Client: Which surface of the target, a DUF2147 domain-containing protein, does this 63-residue minibinder cover?

Target: MKATFGFGTIFVLSIPNSEIMKAVLTLLFGIIMLLPQEVDKGDVIGNWEGKIEAPGVDLKIVFHITYLNKELGATMDSPSQDAFGLKMDEVKYTEQGLEMTIKQYNGTFKGKAKDGKIIGKWTQGGQTFDLNLTRIKRTGTS

Starting binder: SEKEALRRKLEQKLRADLAEYRRLRRERAGAGGEEAAELDRQIGDAFNQIISTIAALRSVDNN

Consultant: Its two helices cover nonpolar strand residues, including target V57, L59 and F129, and a more polar area around target Q81, Y105 and Q124. Every structure and binding effect here is inferred by computation, not observed. Residues belong to the binder unless I call them the target's.

Client: Is the I54R variant predicted to strengthen or weaken binding?

Consultant: It is predicted to weaken it. I54, on helix 2, rests against target A54, L59 and F129, and with arginine the binder has no reliable placement. That greasy patch probably accommodates a charge poorly.

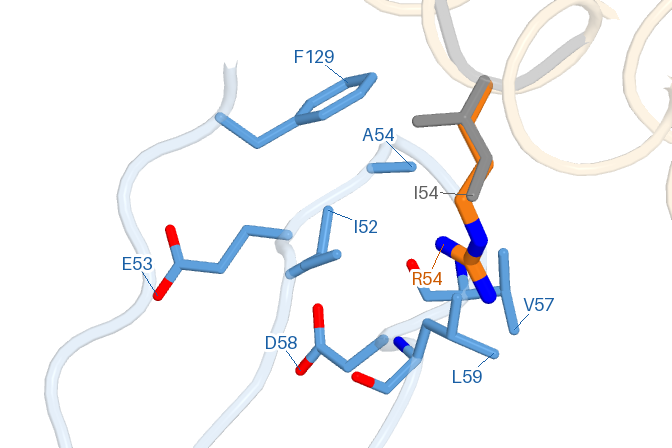
I54R overlaid on the earlier pose near target A54, L59 and F129, with the old side chain gray, the new one orange and target residues blue. Each close-up shows one of several predicted models, with close polar atoms joined by dashes; the text follows the consensus of the predictions, so the two can differ.

Client: Should L14N with L18F and A55E be avoided?

Consultant: Yes, predicted binding drops. On helix 1, L14 meets target V57 and L18 meets target Q81; on helix 2, A55 meets target Q127 and F129. The variant's docking is uncertain. Putting polar groups at 14 and 55 may spoil nonpolar contacts, but no single edit can be blamed.

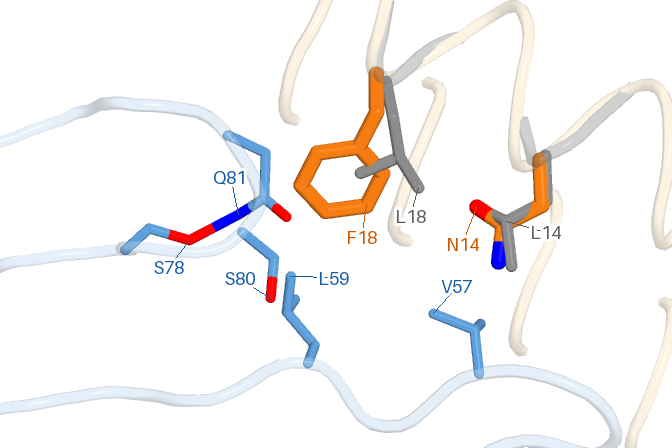
L18F and L14N overlaid on the earlier pose near target V57 and Q81.

Client: Does combining D40W, F47Y and I54V hurt or help?

Consultant: It hurts predicted binding, and no dependable complex emerges. Beforehand, the D40 backbone hydrogen-bonds to target Q104, and F47 lies against target L59, Y105 and Q124. An added hydroxyl at 47 or a shorter side chain at 54 could fit poorly, as could the bulky tryptophan.

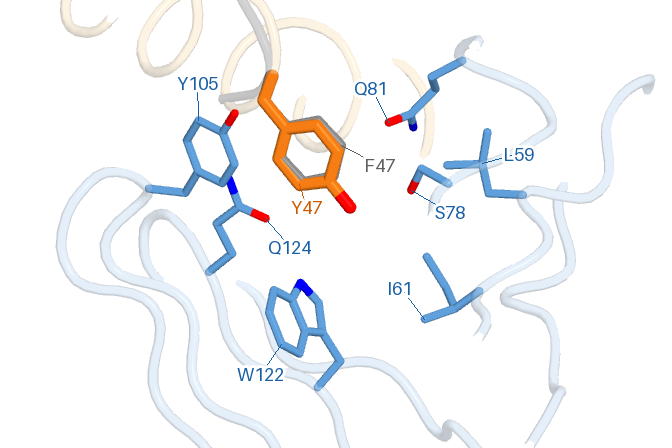
F47Y among target L59, Y105, W122 and Q124.

Client: With L18R, N48S and I54K, would the complex be more or less stable?

Consultant: Less stable, by prediction, with no clear binding arrangement. N48, on helix 2, hydrogen-bonds to target Q124, which serine may be too short to reach. Lysine at 54 again brings charge to a nonpolar patch, though its effect isn't separable from the others.

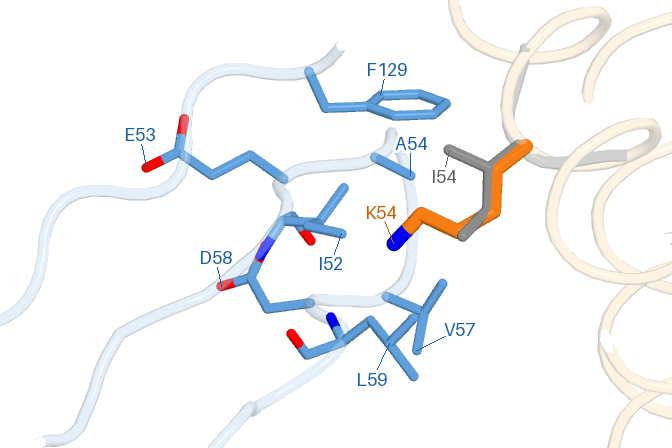
I54K overlaid on the earlier pose near target A54, L59 and F129.

Client: Does L18H with G44F sacrifice binding strength?

Consultant: No, predicted strength is preserved. H18 keeps target Q81 and adds target V57. G44 only grazes target Q104 and Y105, whereas phenylalanine presses against both and target N106. However, D40 loses its backbone hydrogen bond, so gains and losses may cancel. Neither edit is kept.

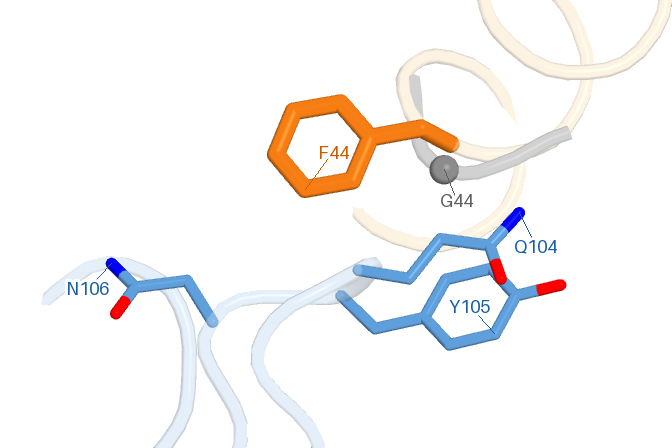
G44F beside target Q104, Y105 and N106.

Client: Is R25K with L57I tolerated without loss of affinity?

Consultant: No, predicted affinity is lost. R25, on helix 1, contacts target A83, and L57, on helix 2, contacts target P55. Both edits preserve chemical character, so shape or reach may matter, but the variant's structure is too uncertain to explain the loss.

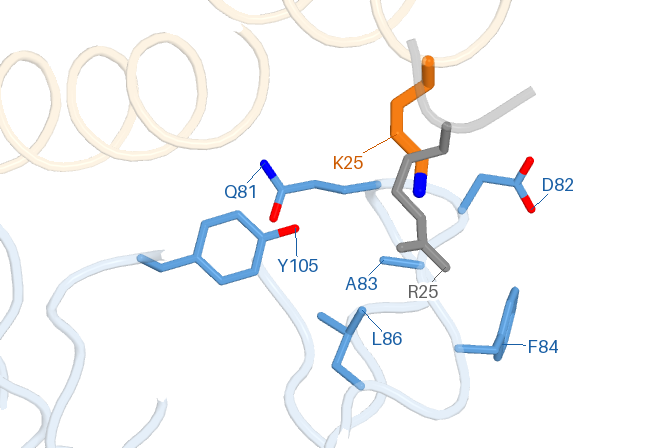
R25K near target D82, A83 and F84.

Client: Are N48R, I54A and A55R together predicted to strengthen or weaken binding?

Consultant: To weaken it, leaving no trustworthy pose. Alanine removes most of the side chain that meets target L59 and F129, while the arginines replace a hydrogen-bond partner of target Q124 and a small residue beside target Q127. Any of these could contribute.

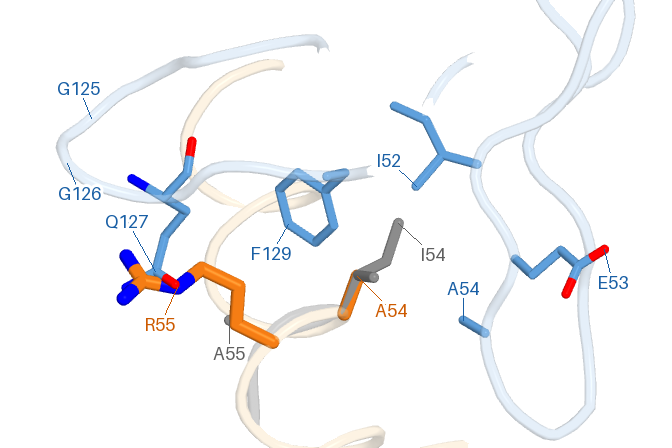
I54A and A55R overlaid on the earlier pose near target A54, Q127 and F129.

Client: Should R7K be avoided?

Consultant: Not necessarily; it's predicted to be neutral. R7, on helix 1, has no steady partner, and lysine merely brushes target P55. Keeping the charge at this peripheral site apparently changes little, and the edit isn't carried forward.

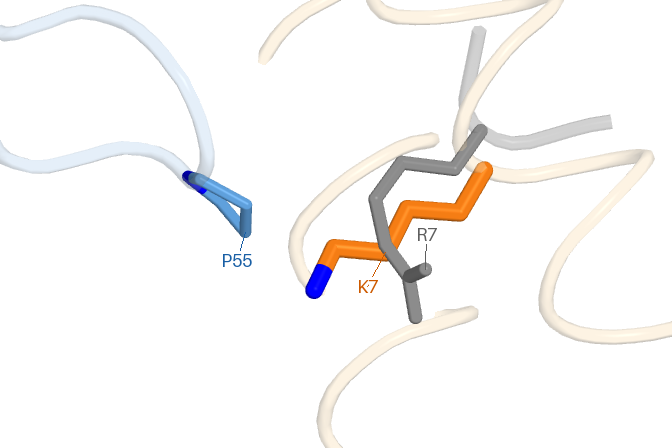
R7K beside target P55.

Client: Say whether R22G with N48L and I51M hurts or helps.

Consultant: It hurts modelled binding. R22 hydrogen-bonds to the backbone of target S80, and I51 sits against target Q124, Q127 and F129. The variant can't be placed with confidence. Removing the hydrogen-bonding side chains at 22 and 48 is a plausible cause, and glycine may also loosen helix 1.

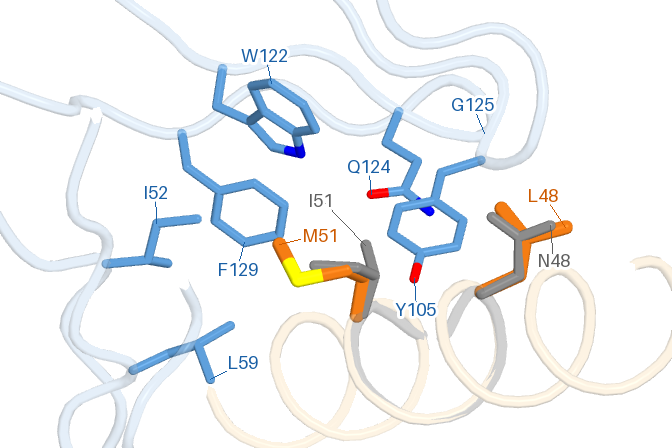
I51M and N48L overlaid on the earlier pose near target Q124 and F129.

Client: If I51M and R58Q went in, would the complex be more or less stable?

Consultant: More stable in the prediction, so this replaces the start as the best design so far. Flexible M51 keeps target Q124 and F129 and trades target Q127 for target I52. Further along helix 2, R58 leans on target F129, whereas Q58 hydrogen-bonds to the backbone of target E53. E11 also gains contact with target P55. Either edit, or both, could be responsible.

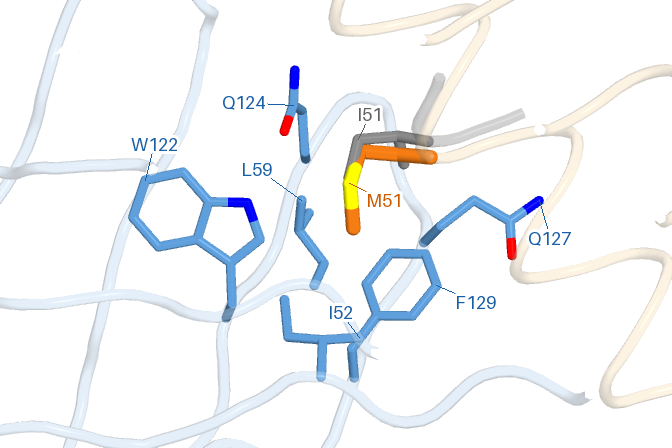
I51M among target I52, L59, Q124 and F129.

Client: Does F47L with A55S sacrifice binding strength?

Consultant: Yes, predicted strength falls sharply. In the best design so far, F47 lies against target Y105 and Q124, and A55 against target F129; the variant has no convincing fit. Leucine lacks the broad aromatic face, and serine brings a hydroxyl to a nonpolar contact. Both may be costly.

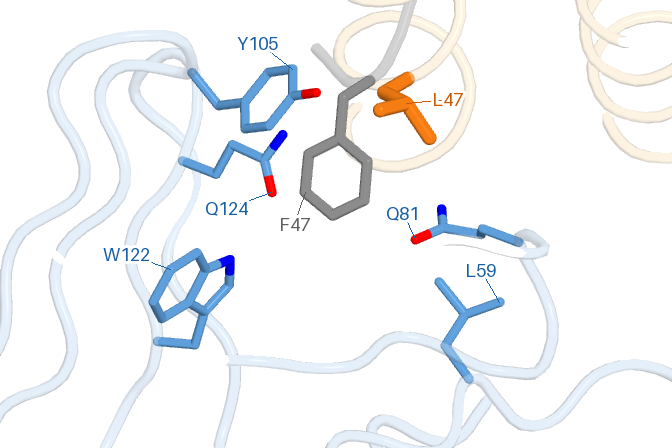
F47L near target Y105, W122 and Q124.

Client: Is Y21F tolerated without loss of affinity?

Consultant: No, computed affinity drops. Y21, on helix 1, touches target Q81, A83 and Y105 and hydrogen-bonds to the last. Phenylalanine keeps the first two but loses target Y105, while E11 loses target P55 and M51 loses target I52. Since only a hydroxyl is removed, its hydrogen bond probably helps seat the binder.

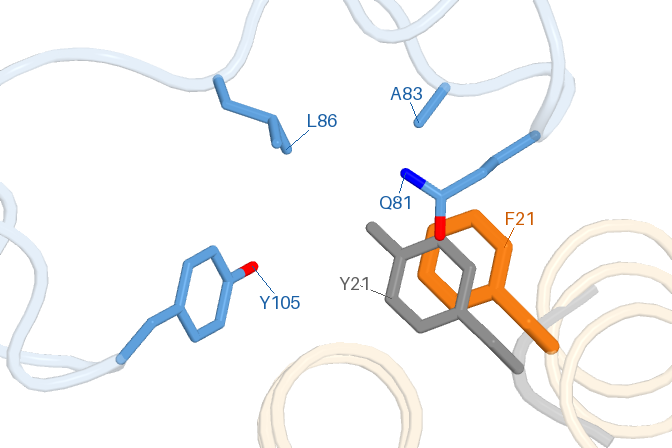
Y21F beside target Q81, A83 and Y105.

Client: Is the E11L, I43T and S59R variant predicted to strengthen or weaken binding?

Consultant: To strengthen it, making it the best design so far. On helix 1, position 11 moves its contact from target P55 to target G56, where leucine may suit the loop better than a charge. On helix 2, T43 only skims target Q104 and Y105, where I43 sat firmly against the latter, and position 59, previously unengaged, just reaches target Q127.

Elsewhere, F47 and I50 gain target Q81 and Q58 gains target A54, while M51, I54 and L57 lose target I52, A54 and P55, respectively. The credit can't be divided among the edits.

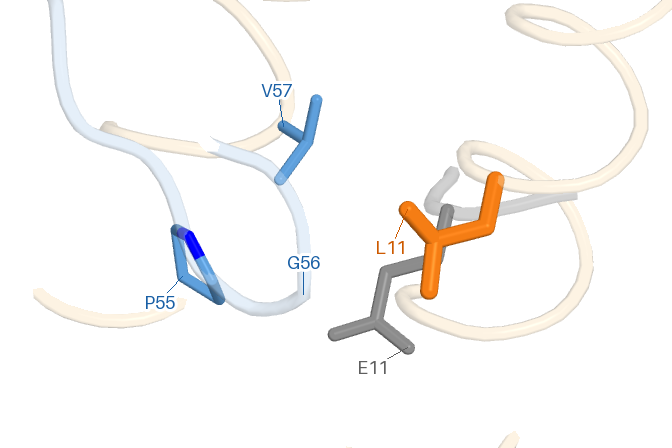
E11L beside target P55, G56 and V57.

Client: Should R59K be avoided?

Consultant: Not necessarily; predicted binding stays about the same. Lysine gives up the faint contact with target Q127, and Q58 loses target F129, suggesting that neither contact contributes much. R59 stays.

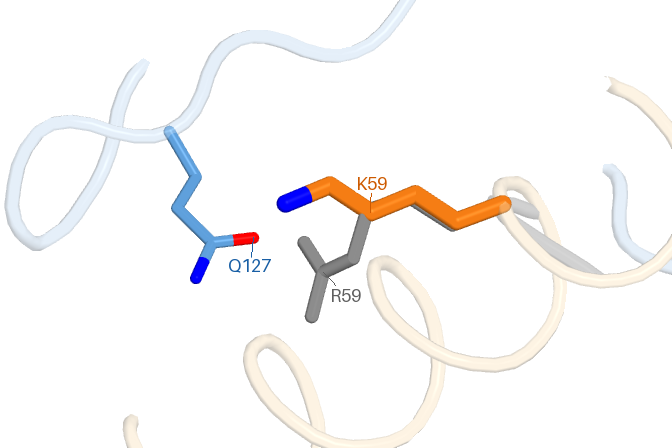
R59K near target Q127.

Client: Does R7H with L11V hurt or help?

Consultant: It's predicted to hurt. R7 now contacts target P55, as does histidine, but the shorter valine no longer reaches target G56. F47 and I50 lose target Q81 and Q58 loses target A54, while M51, I54 and L57 regain their earlier partners. This reversal suggests that leucine's reach influences how the binder sits, although R7H may contribute.

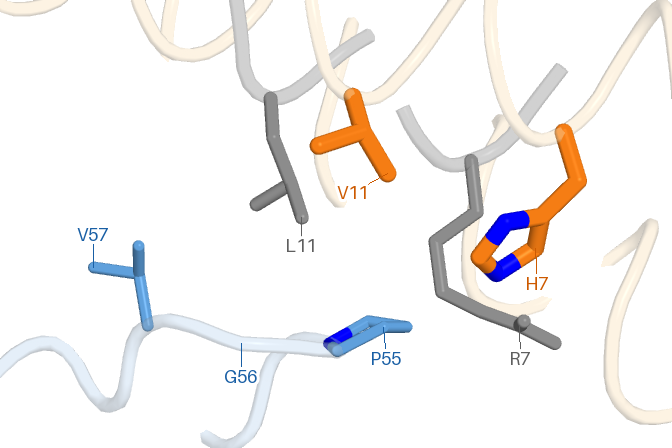
L11V and R7H beside target P55, G56 and V57.

Client: If L18Q went in, would the complex be more or less stable?

Consultant: Far more stable, as modelled, and the edit is kept. Leucine simply rests against target Q81; glutamine retains that contact and adds a hydrogen bond. F47 also gains target S78. Amides can both donate and accept hydrogen bonds, so a well-placed glutamine plausibly suits target Q81. The earlier histidine at 18 shows no such bond, suggesting that polarity alone isn't enough.

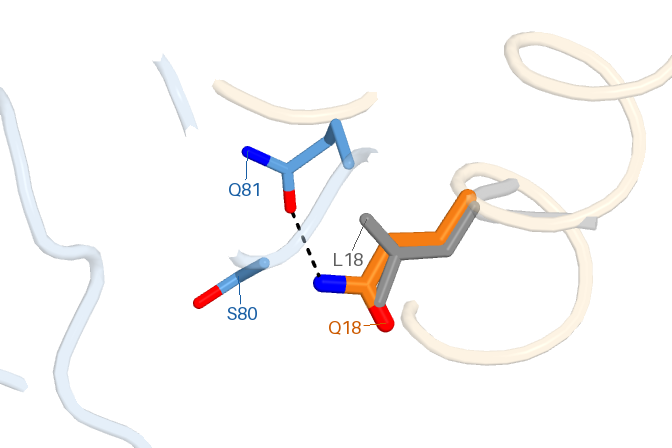
L18Q beside target S80 and Q81.

Client: Which design is best overall?

Consultant: The one carrying E11L, L18Q, I43T, I51M, R58Q and S59R. It is predicted to bind far better than the start, with a confidently modelled interface.

Its sequence: SEKEALRRKLLQKLRADQAEYRRLRRERAGAGGEEAAELDRQTGDAFNQIMSTIAALQRVDNN

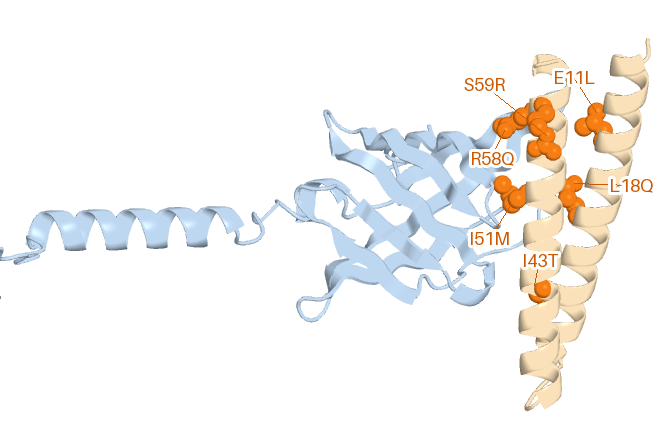
The whole final complex, with the target pale blue, the binder pale orange and side chains that differ from the start as orange spheres.

Client: What does this target want from a binder?

Consultant: Along helix 1, the predictions favor specific hydrogen bonds: Q18 to target Q81, Y21 to target Y105 and R22 to the backbone of target S80. Single edits support the first two. Leucines at 11 and 14 cover target G56 and V57.

Along helix 2, they favor aromatic F47 against target Y105 and Q124, nonpolar M51 and I54 against target L59 and F129, a small A55, and Q58 bonding to the backbone of target E53. Most of that evidence comes from combined edits, so it is less certain.

They argue against putting charge at 54 or removing the hydroxyl at 21 and, more tentatively, against shrinking 11, 47 or 54 or making 55 polar.